# A minibinder against a Pseudomonas thioredoxin domain-containing protein

The target, a thioredoxin domain-containing protein from Pseudomonas: MGIAKDVITSIEDYQSMLASNRIVFLLFVMPDCPPCAKAVKLFEPIADTYDSIIKSMVLETAKTPRLPVEINSTPTLVTYVEGKVMEVIKGFGSWETQEQTLTEIFRRYARQRAPGEPA

The starting 64-residue binder: SYSEEEYDRMIRNHLEPFGLMEPSRKIEEFEEFARNYILNSPPEDAEIIKRVFAKYKRIFLANQ

Modelled complex:
């Protein structure tokens, strides 16, 4: 049963996606994982509100080729700016505060301006 | 909420792909994984989840 809506099928797809988007969030999950199910439920609506600034994907670890970032637990959020890993965030804290934590992460990255972009 | 049997299966299937039970892994990595899992799970399931992790911790330590 698929928990993730997105797929990266090759290293070339990964590299192209990073080259095409200034800010990228990759959420790595697995099925049959209650923490993952909650994380996806919270992540997707927030990601939708930032889709003009942050390219977001939800990826299932078993369906993703080996990438140059090591994933050793789920849910894990990997954030990128200009193709470089900025953070590897393993889970989003206490069950009751995860939405606030995710919102703060998105807000923090969305406030970063591209070179030459007005404030 | 999930039963203890369901958590046993889900936690086992989570530990195995990442090699978190391999003898070369440090107990601190297992404990951090368990702590995060509990924090990211429903509070009403915390005691069930702790029992499942206690079982797998004993297995991990027995294999050291």
């Amino acid at each position: 049963m698929g928990i993730a809506k997105d797929v990266i099928t090759s290293i070339e797809d990964y590299q192209s996606m990073l080259a095409s988007n200034r800010i990228v969030f990759l959420l790595f999950v697995m099925p049959d994982c209650p923490p993952c199910a909650k994380a996806v439920k919270l992540f997707e609506p927030i990601a939708d509100t930032y889709d003009s600034i942050i390219k977001s994907m939800v990826l299932e670890t078993a369906k993703t080729p080996r990438l140059p970032v090591e994933i050793n637990s789920t849910p894990t959020l990997v954030t990128y700016v200009e193709g470089k890993v900025m953070e590897v965030i393993k889970g989003f804290g206490s069950w009751e505060t995860q939405e606030q934590t995710l919102t703060e992460i998105f807000r923090r990255y969305a406030r970063q301006r591209a070179p030459g972009e007005p404030a | 909420s999930y039963s203890e049997e369901e958590y046993d299966r889900m936690i086992r299937n989570h530990l195995e792909p990442f090699g978190l039970m391999e003898p070369s892994r440090k107990i601190e990595e297992f404990e951090e994984f368990a702590r995060n899992y509990i924090l990211n799970s429903p509070p009403e399931d915390a005691e069930i989840i702790k029992r499942v992790f206690a079982k797998y911790k004993r297995i991990f330590l027995a294999n050291q």

The site is mostly loops. Binder helix 1 meets target M30, D32, P34 and the I71–T74 stretch. Helix 2 lies against target S73, P35 and the G91–W95 loop, and binder P42 and P43 rest on W95.

Nothing here was measured in a lab: both the structures and the effects of mutations are model predictions. Each variant is built on and compared with the template, the best design so far.

## Helix 2 and its surroundings

The first variant is L39E/N40Q. Binder L39 touches target G93 and shares a backbone hydrogen bond with W95, while N40 contacts P35 and G91 and hydrogen-bonds to Q98 and the F92 backbone. The pair is predicted to boost binding greatly and becomes the template. E39 adds contact with S94, and Q40 keeps all but the Q98 bond. Binder E32 and N36 now engage target K90, by a salt bridge and a bond to its backbone. Helix 2 may sit better overall, though neither mutation can be credited alone.

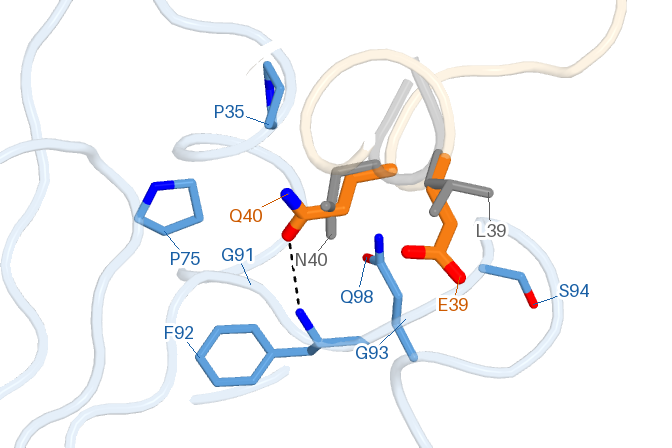
L39E/N40Q near target P35, G91–S94 and Q98, with old side chains gray, new ones orange and target residues blue. Throughout, dashed lines are the polar contacts of just the one model drawn; the text follows the consensus of the predictions, so the two can differ.

E32D shortens the binder's salt-bridge partner for target K90. Predicted binding is essentially unchanged. The aspartate only grazes K90, which suggests that the bridge contributes little.

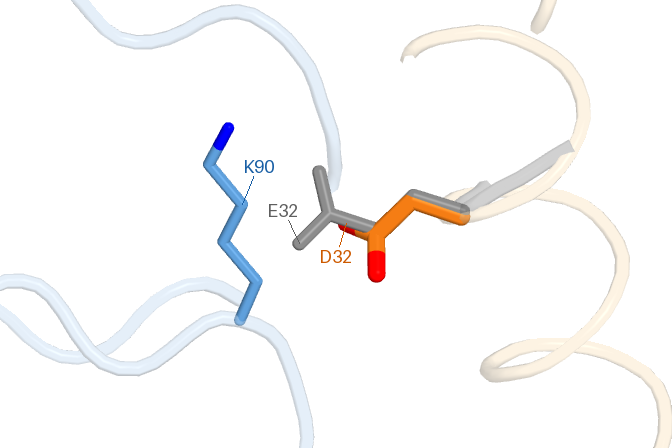
E32D beside target K90.

F33D/N36S replaces the binder ring lying on target S73 and the asparagine bonded to the K90 backbone. This is expected to hurt badly. Neither new residue holds a contact, and binder H14 loses M30 and its hydrogen bonds to T74. Swapping a ring for a charge may unsettle the packing between the helices, but N36S could share the blame.

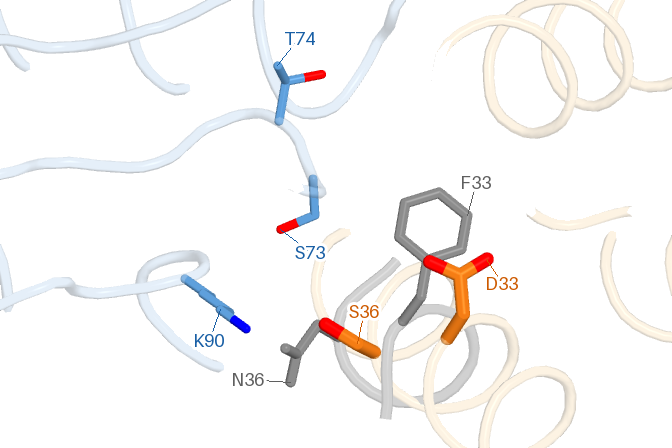
F33D/N36S near target S73, T74 and K90.

Y37F takes the hydroxyl off the binder ring that rests on target P35. The prediction is a large loss of binding. The ring still meets P35, although binder H14 no longer packs against T74. These contacts do not explain so steep a drop.

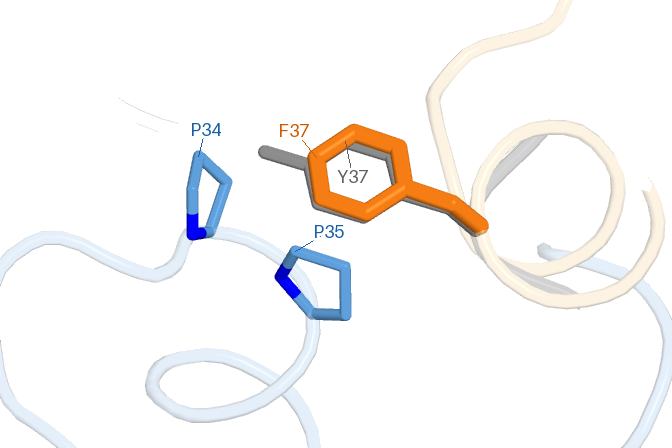
Y37F beside target P34 and P35.

E32D/E39D shortens two binder glutamates, one paired with target K90 and the other lying along G93 and S94. It is expected neither to help nor to hurt. Those contacts go, as does binder Q40's contact with P35, but D39 keeps the backbone bond to W95. That bond may matter more than the side chain.

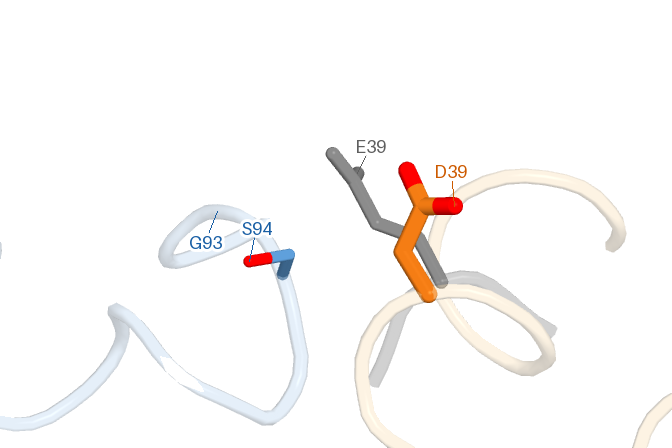
E39D beside target G93 and S94.

L20F/F33W enlarges binder L20, which only brushes target N72, and F33, on S73. Predicted binding stays level. F20 finds no lasting partner, and W33 remains on S73. Binder H14 trades T74 for a hydrogen bond to the target P31 backbone, while P17 and F18 pick up M30, so gains may offset losses.

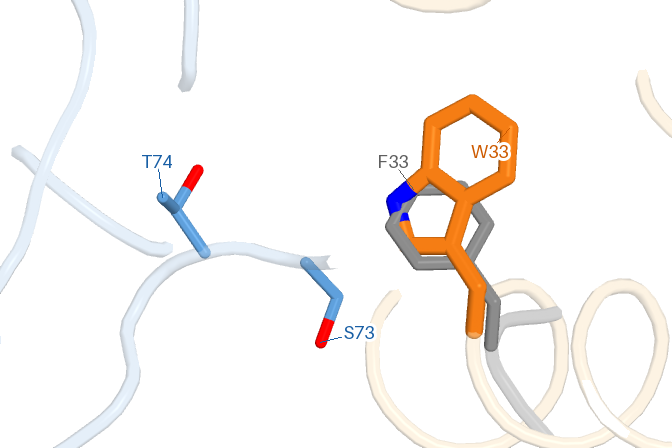
F33W near target S73 and T74.

## Around target P35, S73 and W95

Q40M/P42E changes the binder glutamine that contacts target P35, G91 and the F92 backbone, along with a proline on W95. The combination is expected to help and becomes the template. M40 gives up the F92 bond but packs against P35, P75, G91 and Q98, and its backbone hydrogen-bonds to Q98. E42 stays on W95, and binder H14 gains S73. A flexible, nonpolar methionine plausibly suits the hollow between the two target prolines, although its effect is not isolated.

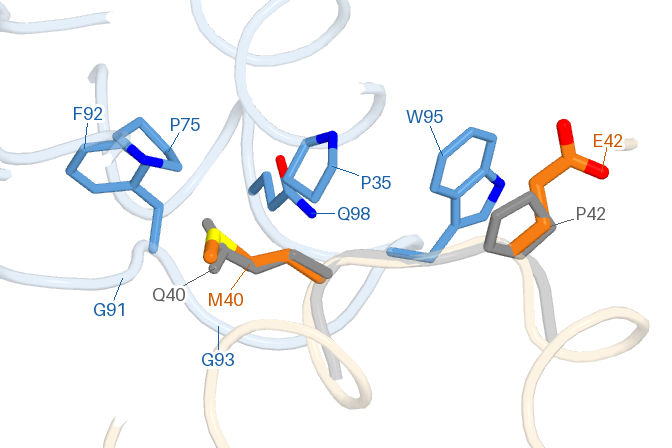
Q40M/P42E among target P35, P75, G91–G93, W95 and Q98.

F33Y adds a hydroxyl to the binder ring on target S73, and is predicted to diminish binding. The S73 contact persists, so the contacts offer no explanation. Since tryptophan was tolerated alongside L20F, the hydroxyl's polarity or placement is a likelier problem than bulk.

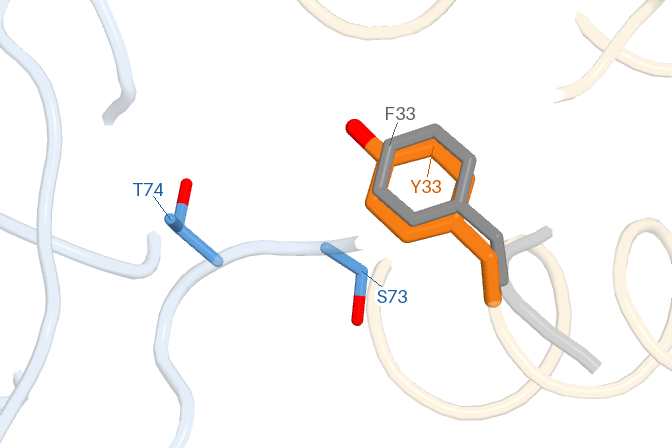
F33Y near target S73 and T74.

M40K/E42G alters the binder methionine between target P35 and P75 and the glutamate on W95. Predicted binding falls sharply. The model cannot place the binder reliably, so there are no new contacts to read. Lysine would bring a charge into a largely nonpolar hollow, and glycine would remove a side chain from W95 and loosen the loop. Either could be responsible.

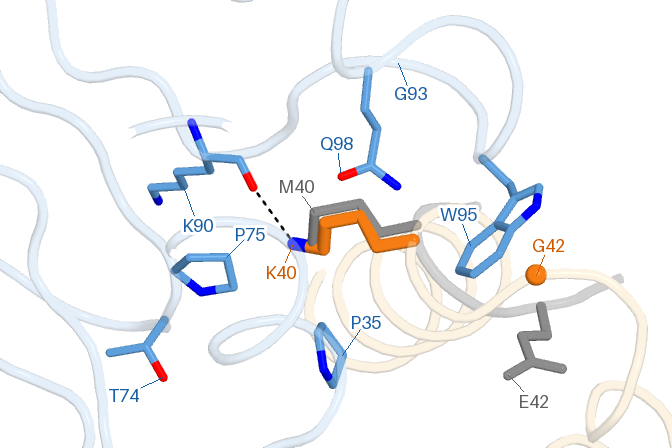
M40K/E42G near target P35, P75, K90, W95 and Q98.

## Helix 1 and the edges of the site

P17Y replaces a helix 1 proline that has no stable contact with the target. It is predicted to boost binding and joins the template. The tyrosine reaches target M30 and T61. A broad ring covering extra surface is the likely reason, though removing a proline may also ease the helix.

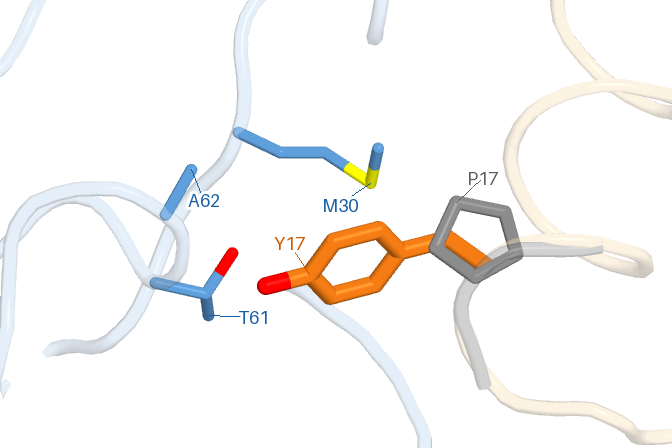
P17Y near target M30, T61 and A62.

H14L/F18Q changes two binder neighbors: H14 touches target M30 and S73 and hydrogen-bonds to both the side chain and backbone of T74, while F18 spans I71–T74. The pair is expected to hurt. L14 touches M30 and C33 but has no side-chain hydrogen bonds to offer. Q18 keeps S73 and bonds to T74, and binder Y17 gains A62. Apparently these do not make up for the histidine's bonds and the ring's coverage together.

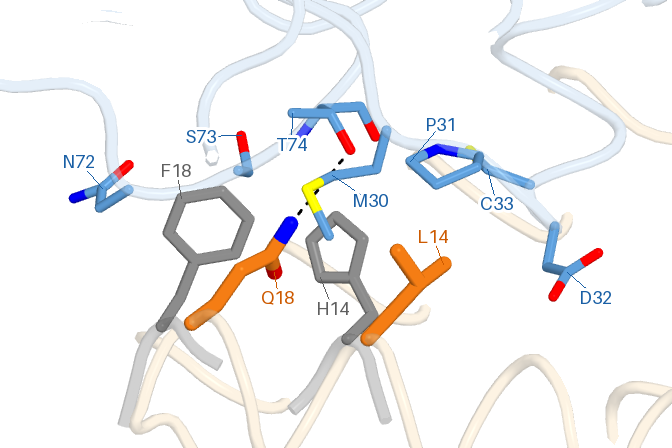
H14L/F18Q near target M30–C33 and N72–T74.

R25Q/E32Q neutralizes binder R25, which grazes target N72, and E32, the partner of K90. No real change in binding is predicted. Neither glutamine keeps a contact, again suggesting that the salt bridge is dispensable.

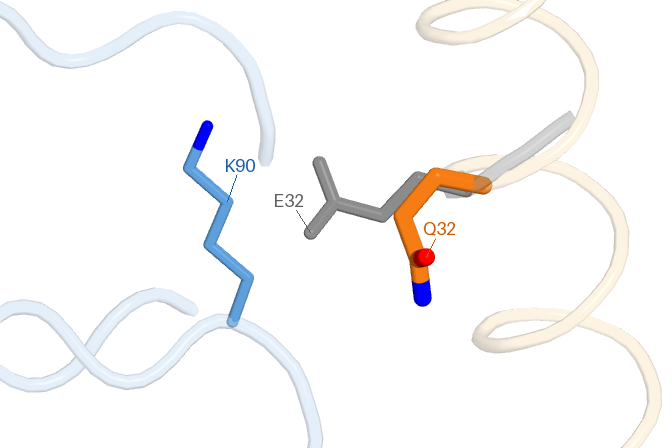
E32Q beside target K90.

F18Q/P43M replaces the binder ring on target I71–T74 and the proline against W95. Binding is predicted to weaken. Q18 reaches only N72 and S73, and M43 leaves W95, though binder Y17 again gains A62. Lost nonpolar packing at either position could account for this.

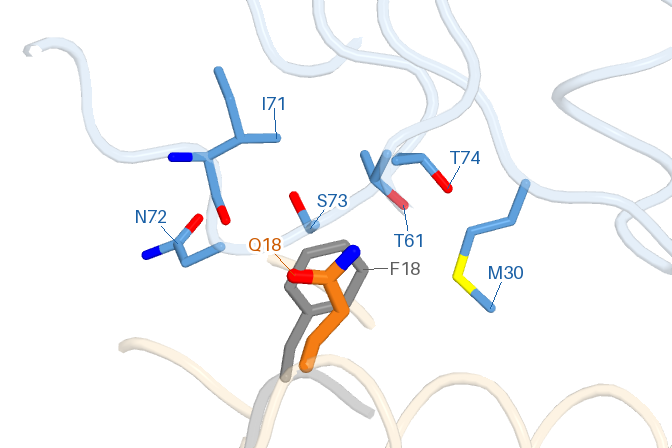
F18Q near target M30, T61 and I71–T74.

E42V puts a small branched residue in place of the binder glutamate on target W95. The expected effect is neutral. Valine also packs on W95, and binder Y17 gains a bond to the A62 backbone. The charge at position 42 seems unnecessary.

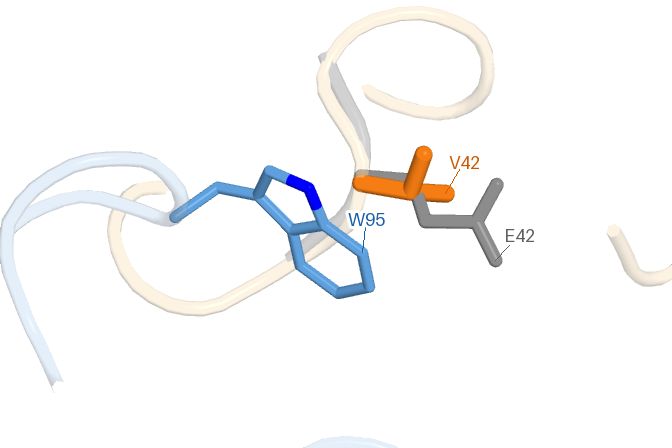
E42V beside target W95.

E39Q removes the charge from the binder residue along target G93 and S94. Predicted binding holds steady. Glutamine keeps both contacts and the backbone bond to W95, so this position does not appear to need an acid either.

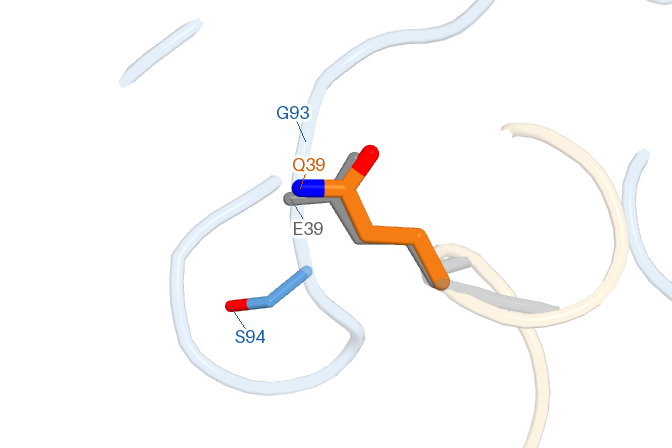
E39Q beside target G93 and S94.

Y2A/E32I removes the binder ring on target P34 and the acid paired with K90. This is expected to make little difference. Both contacts vanish, so they are probably peripheral.

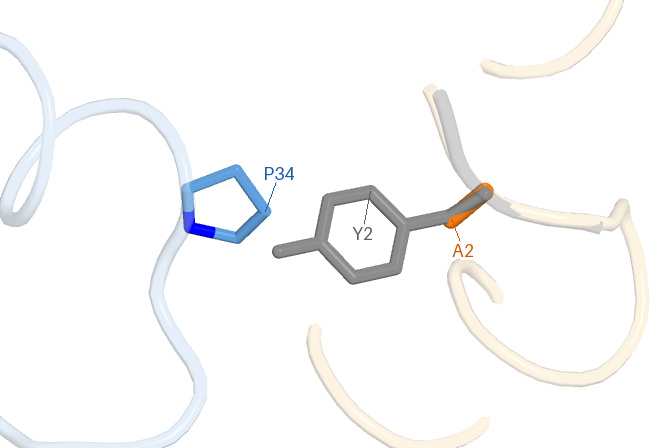
Y2A beside target P34.

Y17E/F18I replaces adjacent binder rings, one on target M30 and T61 and the other on I71–T74. It is predicted to diminish binding. E17 retains only M30, I18 retains only N72 and S73, and binder H14 exchanges S73 for C33. The smaller side chains probably cover too little of this surface, though their separate costs are unknown.

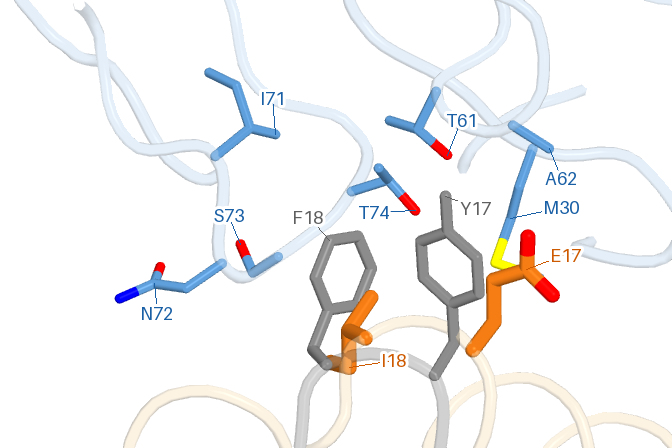
Y17E/F18I near target M30, T61, A62 and I71–T74.

## The interface as a whole

The best design carries P17Y/L39E/N40M/P42E relative to the start. It is predicted to bind far better, with a confidently modelled interface.

Its sequence: SYSEEEYDRMIRNHLEYFGLMEPSRKIEEFEEFARNYIEMSEPEDAEIIKRVFAKYKRIFLANQ

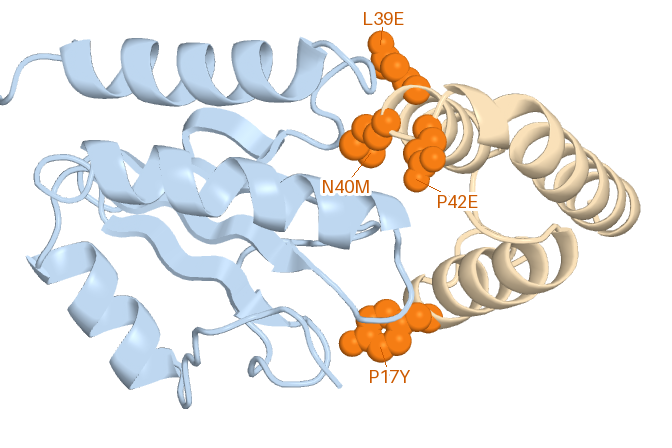
The final complex, with the target pale blue, the binder pale orange and side chains that differ from the start as orange spheres.

On helix 1, the predictions favor broad aromatic side chains: tyrosine at 17 against target M30 and T61, and phenylalanine at 18 across I71–T74. They also favor keeping H14, which bonds to T74. The evidence for positions 14 and 18 comes only from paired mutations.

On helix 2, they favor phenylalanine at 33 on target S73, tyrosine with its hydroxyl at 37 on P35, and methionine at 40 between P35 and P75. Position 39 accepts glutamate, glutamine or aspartate, all of which keep the backbone bond to W95. Glutamate or valine at 42 can cover W95, with P43 alongside. Binder Y2, R25 and E32 appear free to vary.

The predictions argue against F33Y, Y37F and shrinking the rings of helix 1. They also disfavor the pairs F33D/N36S, M40K/E42G and F18Q/P43M. Overall, they favor close packing against this target's loops and prolines, supported by hydrogen bonds to its backbone, over charge pairing with K90.